# Side-chain replacements in a nanobody designed against a homeobox domain-containing protein

The target was a homeobox domain-containing protein from Bilateria, possibly just one domain of it: MLGAQQSPSGGGPLLPSFGFTQDQVACVCEVLQQAGNMDRLGRFLWSLPACEKLHSNESVLKAKAMVAFHRGNFKELYRILESHQFSVHNHAKLQALWLKAHYVEAEKLRGRPLGAVGKYRVRRKFPLPRTIWDGEETSYCFKEKSRSVLRDWYAHNPYPSPREKRELAEATGLTTTQVSNWFKNRRQRDRAAEHKDGCEGWE

The starting nanobody (VHH), numbered sequentially along its chain, was: QVQLQESGGGLVQPGGSLRLSCAASGSISDLFLTGWYRQPPGKQREWVATILIFDKTNYADSVKGRFAISRDNAKNTVYLQMNDLKPEDTAVYYCNALSDDGLSWGQGTQVTVSS

Here is the predicted structure of the unmutated complex.
Amino acid sequence: MLGAQQSPSGGGPLLPSFGFTQDQVACVCEVLQQAGNMDRLGRFLWSLPACEKLHSNESVLKAKAMVAFHRGNFKELYRILESHQFSVHNHAKLQALWLKAHYVEAEKLRGRPLGAVGKYRVRRKFPLPRTIWDGEETSYCFKEKSRSVLRDWYAHNPYPSPREKRELAEATGLTTTQVSNWFKNRRQRDRAAEHKDGCEGWE
Amino acid sequence: QVQLQESGGGLVQPGGSLRLSCAASGSISDLFLTGWYRQPPGKQREWVATILIFDKTNYADSVKGRFAISRDNAKNTVYLQMNDLKPEDTAVYYCNALSDDGLSWGQGTQVTVSS
Repeated sequence: MLGAQQSPSGGGPLLPSFGFTQDQVACVCEVLQQAGNMDRLGRFLWSLPACEKLHSNESVLKAKAMVAFHRGNFKELYRILESHQFSVHNHAKLQALWLKAHYVEAEKLRGRPLGAVGKYRVRRKFPLPRTIWDGEETSYCFKEKSRSVLRDWYAHNPYPSPREKRELAEATGLTTTQVSNWFKNRRQRDRAAEHKDGCEGWE
Repeated sequence: QVQLQESGGGLVQPGGSLRLSCAASGSISDLFLTGWYRQPPGKQREWVATILIFDKTNYADSVKGRFAISRDNAKNTVYLQMNDLKPEDTAVYYCNALSDDGLSWGQGTQVTVSS
């Protein structure tokens, strides 16, 4: 009766193998995450034996994703998030990691922080994988307000092209007519403000 | 690699108590998981208790309420306090631990509960 799969250091007759359950491993992952100690979490993950069941555990994969994000290893983060169908209760955290990582990469390439329009463009270029999202807008954790998107675009360009109007409509959930009217009304408001400022100090 | 050494085993009468020690060669605060296991005569190894990081504990049903696992970071030692011992607790007791260096096992200590 041989219970152990590896030779013991002490030479006992029926030696155990790893000895810890997936639930115990998952518990350590969750506790270290809540403590915020990503370096220690990374060392724990490194110490785990090469067991497919253990490394396919959802808490372990979530922990690996968090460590990858912390270390700036975004290629690894994306690979993990795209390769496993995560449970709904983990979606918000993982969506945040996906988006924040893409924002960081985009800001690094541009050399400047992203505004609302820049963030919208990143989200369109790198849509959430269905492994961490059910496809429903009500479950999407990072939404920009319509006014924020339109104001940011207006500050950059008050005369969007037809293509840009369609892009803005899609980003805001408005029709292209509603977008066109918003820009028209905003330009009229700004023109009225210029006339008032441009009038002599009387009237 | 972390080395583990059990001690505190021996012969004890039913209803008696023993405290087992598992001394680590490195800082015990670096251990993620530490557990106690036992192998009764002629039987397979069985899990007894585990102490996780931040002192969360788990016990096998057969020892719950009688055994307590704990650790003393200053002494780099994990303990198994065994109370109300019964003849069926007779076994070789092993500790294990998971650290940065991977999994380590101790050599075992004999506990015999007999009149």

All structures and outcomes here came from computational prediction, with nothing measured at the bench.

## Variant 1

Replacing Leu52 with Phe and Phe54 with Val in the binder's CDR2 was disfavored by the calculation. Phe52 kept leucine's contacts with target Cys27 and Val28 and added Gln24, but the shorter Val54 reached only target Val31, losing Ala35. Binder Ser29 also lost its backbone hydrogen bond to target Arg40. The cost could not be assigned to either replacement.

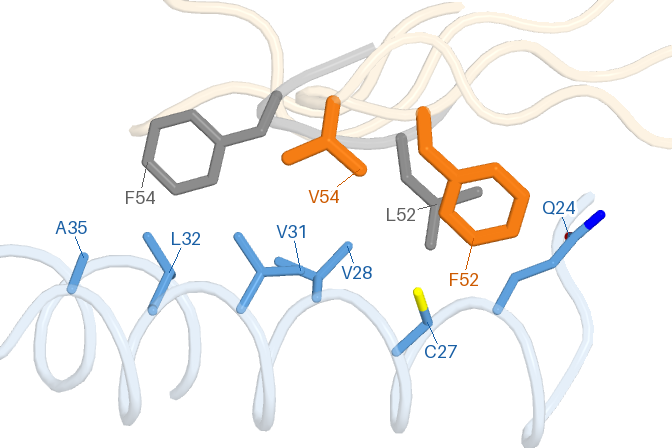
Leu52 to Phe and Phe54 to Val near target Cys27, Val28 and Val31, with old side chains gray, new ones orange and target residues blue. These views use one predicted model apiece and draw its polar contacts as dashes; only those that persist from model to model count as bonds in the text.

## Variant 2

Phe32 to Asn, Asn96 to Ile and Ser99 to Thr were predicted to weaken binding greatly. No reliable binding arrangement emerged. In the parent sequence, CDR1's Phe32 had rested against target Arg40, Arg43 and Phe44, while CDR3's Asn96 hydrogen-bonded to the backbone of target Phe18. Removing both the ring and the polar amide was a plausible cause.

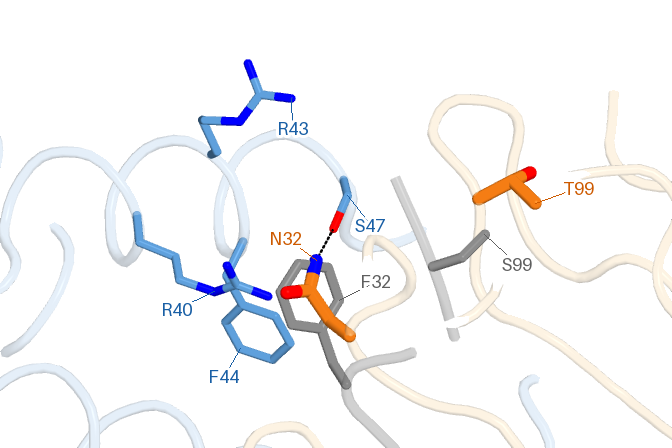
Phe32 to Asn and Ser99 to Thr, with target Arg40, Arg43, Phe44 and Ser47.

## Variant 3

With Phe54 to Ile and Asp100 to Val, predicted binding was essentially unchanged. Ile54 touched target Val31 but not Ala35, and Val100 stayed against target Arg43 without the charge needed for aspartate's salt bridge. Binder Asp30 gained a salt bridge to target Arg40, which may have compensated. Neither replacement was kept.

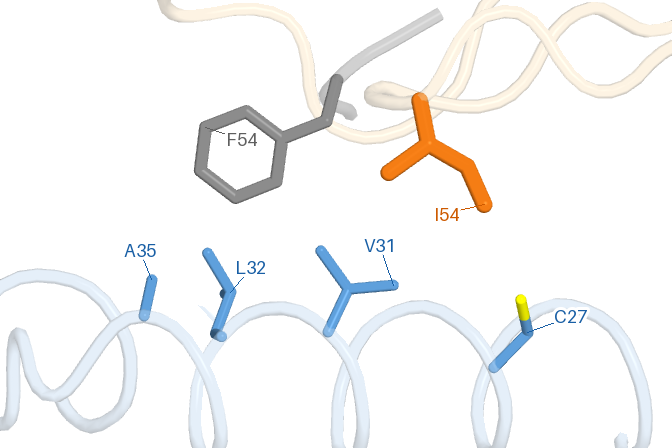
Phe54 to Ile beside target Val31 and Ala35.

## Variant 4

The calculation strongly disfavored Phe32 to Met, Thr34 to Phe and Phe54 to Met. Met32 traded target Arg43 for Val28 and Leu32, Met54 lost target Ala35, and Phe34 only grazed target Phe20, as threonine had. These contacts did not explain so large a drop. A flexible methionine may have filled position 32 less well than a ring, or the bulky Phe34 may have disturbed the binder itself.

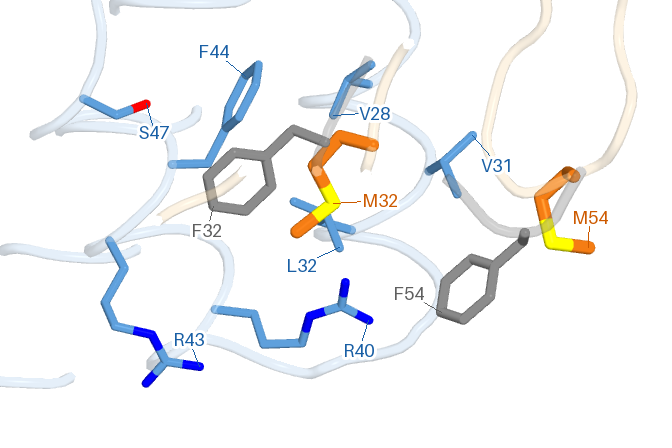
Phe32 to Met and Phe54 to Met, with target Val28, Val31, Leu32 and Phe44.

## Variant 5

Phe32 to Tyr together with Leu98 to Phe was predicted to strengthen binding, and this became the parent sequence. The binder shifted on the target. Tyr32 left the target's arginines and lay against Val28, Leu32 and Phe44, a hydrophobic patch suited to an aromatic ring. In CDR3, Phe98 kept leucine's contacts with target Phe18, Phe44 and Ser47 and extended to Leu48 and Pro49.

Binder Asp30 gained a salt bridge to target Arg40 and Asp100 a backbone hydrogen bond to target Ser47, while Ser29 lost its bond. Better burial of the rings probably helped, though their contributions were not separated.

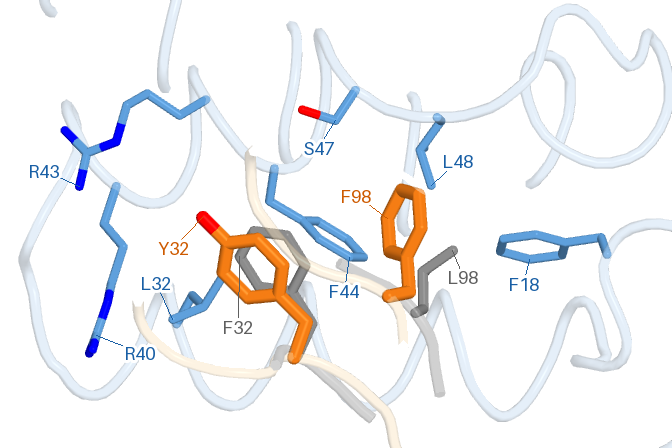
Leu98 to Phe and Phe32 to Tyr among target Phe18, Leu32, Phe44 and Leu48.

## Variant 6

Tyr32 to Pro with Leu103 to Tyr was heavily disfavored by the calculation. The complex could not be modelled with confidence. Proline would remove the ring from the hydrophobic patch and constrain the CDR1 backbone, while Tyr103 put a bigger, more polar group where leucine had met target Phe18 and Phe20. Either could have been responsible.

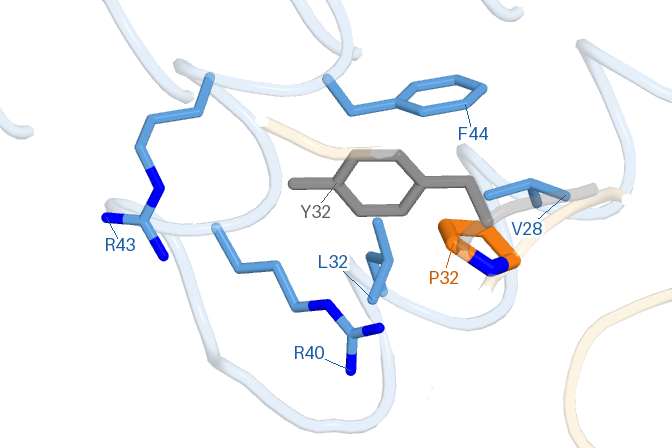
Tyr32 to Pro, with target Val28, Leu32 and Phe44.

## Variant 7

Combining Tyr32 to Ser, Asn58 to Asp and Leu103 to Tyr weakened predicted binding sharply. The small Ser32 retained only target Phe44, giving up Val28 and Leu32. Tyr103 hydrogen-bonded to target Ser17 and still touched Phe18, but lost Phe20. Asp58, like the asparagine before it, merely brushed the target near Ser9. Reduced hydrophobic coverage seemed the likeliest explanation.

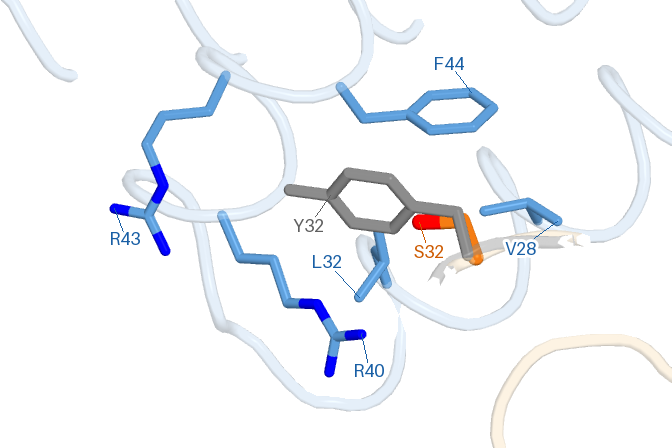
Tyr32 to Ser beside target Val28, Leu32 and Phe44.

## Variant 8

The calculation favored Lys56 to Ile, Asn58 to Gln and Ser99 to Gly, and all three were carried into the parent sequence. In CDR2, a charged lysine beside target Cys27 gave way to an isoleucine against Val31, a natural hydrophobic partner. Gln58, one methylene longer than asparagine, hydrogen-bonded to target Gln24. Gly99 remained marginal, near target Ser47.

Binder Tyr32 gained a hydrogen bond to the backbone of target Phe44, and Ser29 recovered its bond to target Arg40 as Asp30 lost its salt bridge. The improvement belonged to the set as a whole.

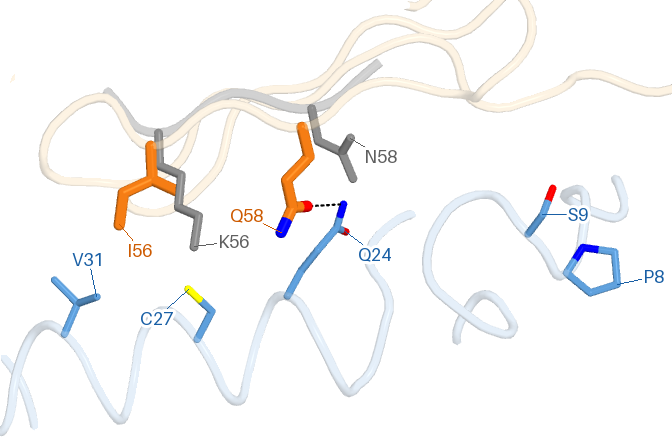
Asn58 to Gln and Lys56 to Ile, with target Gln24, Cys27 and Val31.

## Variant 9

Leu33 to Ile and Phe98 to Leu made little difference to predicted binding and were not adopted. Ile33 preserved the contacts with target Phe20, Gln24 and Val28. Leu98 kept target Phe20 and Ser47 but lost Phe18, Phe44 and Leu48. The tolerance suggested that position 98 did not strictly need a ring, although a new salt bridge from binder Asp30 to target Arg43 may have offset the losses.

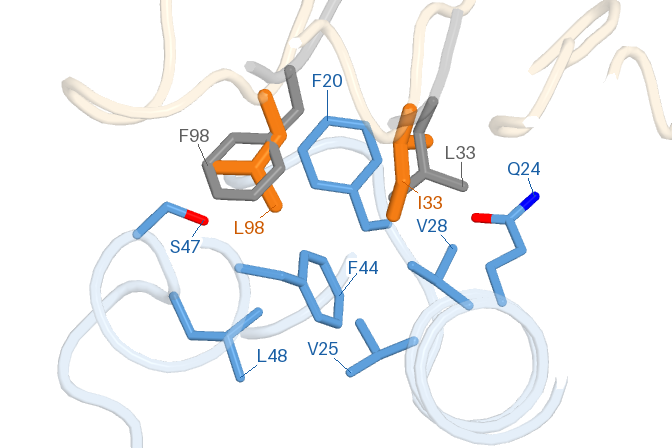
Phe98 to Leu and Leu33 to Ile, with target Phe20, Val28, Phe44 and Leu48.

## Variant 10

The calculation was about neutral on Leu52 to Ile with Phe98 to Leu, so the parent sequence stayed. Ile52 held target Cys27 but lost Val28, and Leu98 covered target Phe18, Phe44 and Ser47 without Phe20 or Leu48. Binder Trp105 gained a hydrogen bond to the backbone of target Ser17. A branched hydrophobic side chain appeared adequate at both replaced positions.

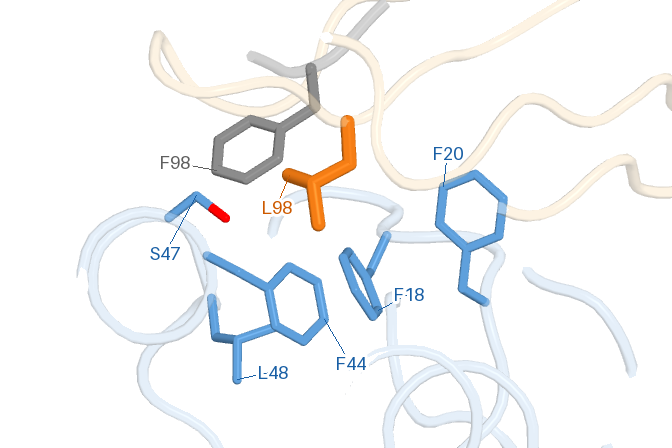
Phe98 to Leu among target Phe18, Phe20, Phe44 and Leu48.

## Variant 11

Leu52 to Ile, Phe54 to Gly and Phe98 to Leu also left predicted binding about level, and none was retained. Ile52 met target Gln24, Cys27 and Val28, while Leu98 touched just Phe18 and Phe44. Gly54 lost target Ala35 and scarcely reached Val31, but binder Ile53 moved against Val31. Since only glycine distinguished this from variant 10, the Phe54 ring looked dispensable here, perhaps because its neighbor covered for it.

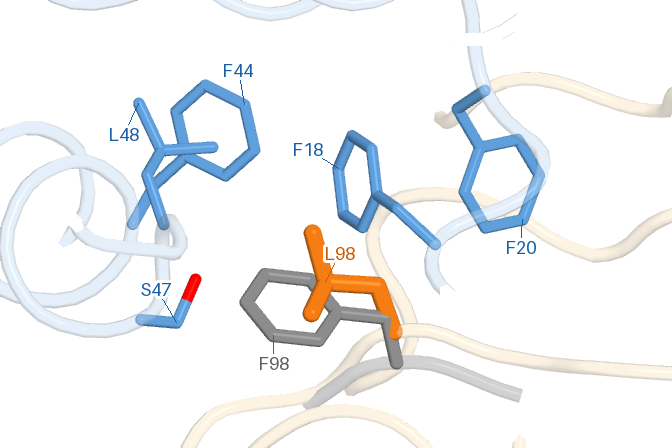
Phe98 to Leu, with target Phe18, Phe44 and Ser47.

## Variant 12

Tyr32 to Phe and Leu33 to Trp were predicted to weaken binding. The binder repositioned, and Phe32 lay against target Arg43 and Phe44, losing Val28, Leu32 and the hydrogen bond to the Phe44 backbone. Trp33 reached target Val25 and Phe44 but gave up Val28. The missing hydroxyl may have mattered, or the large indole may have pushed CDR1 out of place.

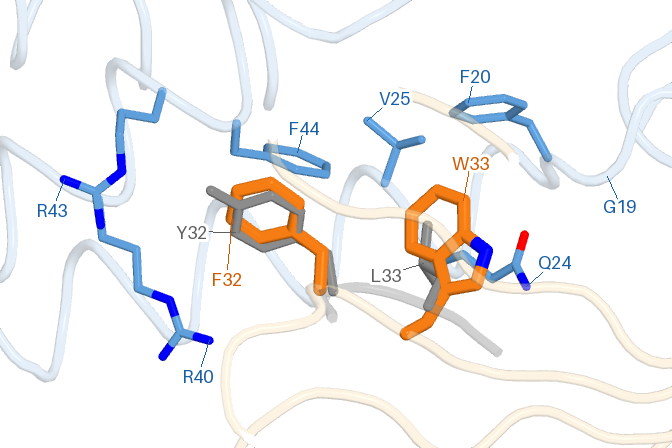
Tyr32 to Phe and Leu33 to Trp near target Phe20, Val25, Arg43 and Phe44.

## Variant 13

The pairing of Phe54 to Leu with Asp100 to Gly was disfavored by the calculation. Leu54 kept target Val31 but not Ala35. Gly100 preserved the backbone hydrogen bond to target Ser47 but lost all contact with Arg43, and binder Ser29 and Tyr32 lost their hydrogen bonds. Valine had been tolerated at position 100 in an earlier background, so having a side chain against Arg43 may have mattered more than its charge.

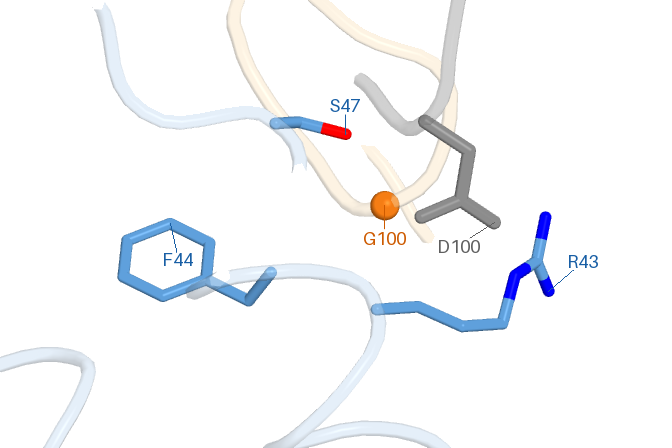
Asp100 to Gly beside target Arg43, Phe44 and Ser47.

## Variant 14

Predicted binding weakened with Leu33 to Ile, Phe54 to Gly and Phe98 to Leu. Ile33 lost target Gln24, Gly54 made no consistent contact, and Leu98 retained only target Phe18 and Phe44. Binder Thr50 also lost contact with target Phe20. Each replacement had appeared in a neutral variant, which suggested that small losses of packing could accumulate.

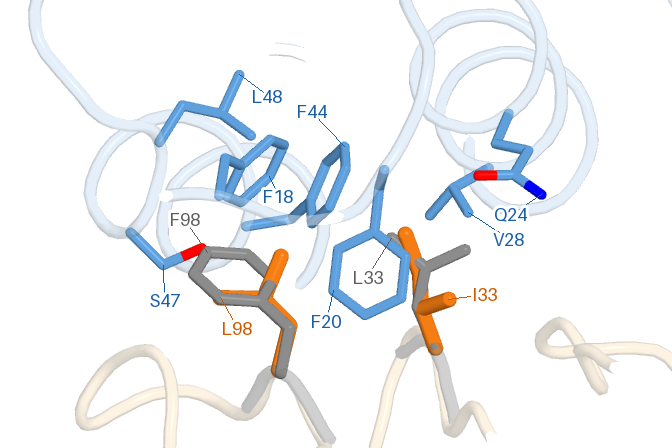
Phe98 to Leu and Leu33 to Ile, with target Phe18, Phe20, Gln24 and Phe44.

## Variant 15

Asp30 to Glu, Tyr32 to Ser and Ile53 to Pro were strongly disfavored by the calculation. Glu30 formed a salt bridge with target Arg43, and Pro53 kept target Leu32 while exchanging Arg40 for Val28. Ser32 again touched only target Phe44, without tyrosine's hydrogen bond. The added charge pair apparently could not make up for the lost ring, though proline may also have strained CDR2.

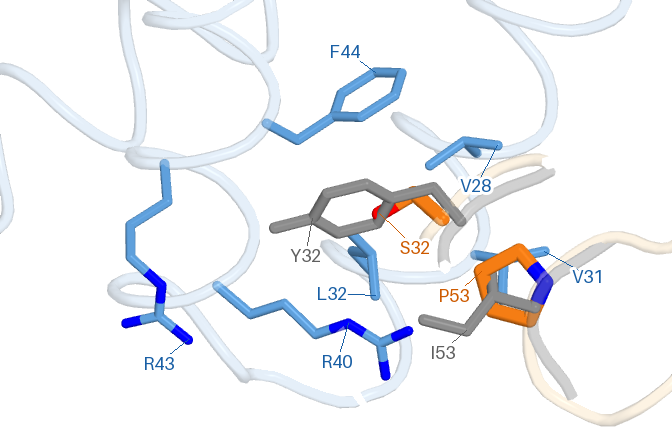
Tyr32 to Ser and Ile53 to Pro, with target Val28, Leu32, Arg40 and Phe44.

## Variant 16

For Asp30 to Leu, Thr50 to Ser and Leu103 to Trp, the calculation predicted much weaker binding. Leu30 leaned against target Arg40. Ser50 kept the hydrogen bond to target Gln24 but, lacking threonine's methyl group, lost its packing against Phe20 and Gln24. Trp103 reached the same target Phe18 and Phe20 as leucine had. Binder Ser29 and Tyr32 both lost their hydrogen bonds, hinting at a wider disturbance.

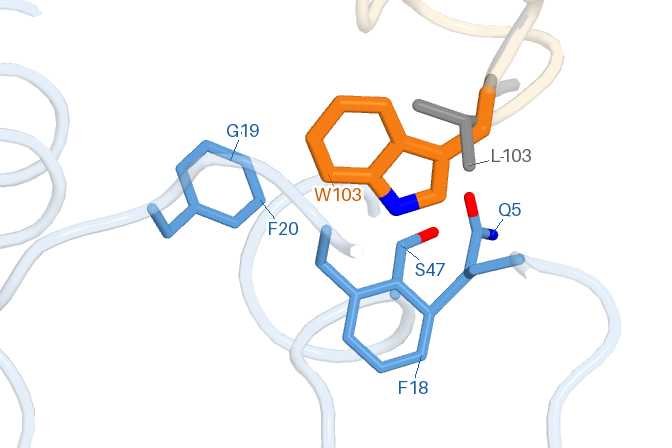
Leu103 to Trp near target Phe18, Gly19 and Phe20, with the old binder overlaid on the new pose.

## The final design

The best design was variant 8, carrying Phe32 to Tyr, Lys56 to Ile, Asn58 to Gln, Leu98 to Phe and Ser99 to Gly. The calculation strongly favored it over the starting nanobody and modelled its interface with confidence.

Its sequence was: QVQLQESGGGLVQPGGSLRLSCAASGSISDLYLTGWYRQPPGKQREWVATILIFDITQYADSVKGRFAISRDNAKNTVYLQMNDLKPEDTAVYYCNAFGDDGLSWGQGTQVTVSS

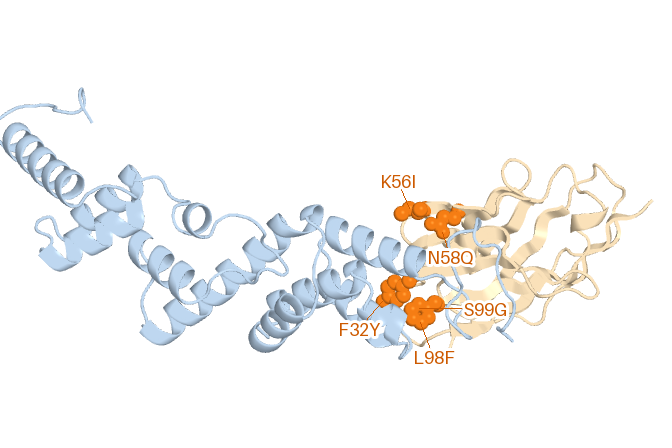
The final complex, with the target pale blue, the binder pale orange and the replaced side chains as orange spheres.

## What the predictions favored for this target

The predictions favored broad hydrophobic coverage, with an aromatic ring at binder position 32, preferably Tyr, against target Val28, Leu32 and Phe44. Target Phe18 and Phe20 suited Phe or Leu at binder position 98 and Leu at 103. Aliphatic residues at binder positions 33, 52, 53 and 56 covered the helical face from target Gln24 to Leu32, while position 54 was more negotiable.

Polar contacts completed the favored interface: binder Thr50 and Gln58 with target Gln24, Ser29 with target Arg40, Tyr37 with the backbone of target Gly19, and Asp100 with target Arg43.

The calculation argued against non-aromatic residues at binder position 32, larger aromatics at 33, 34, 52 or 103, and trimming several contacts at once. Those warnings all came from combined replacements, so they were less certain for any single position.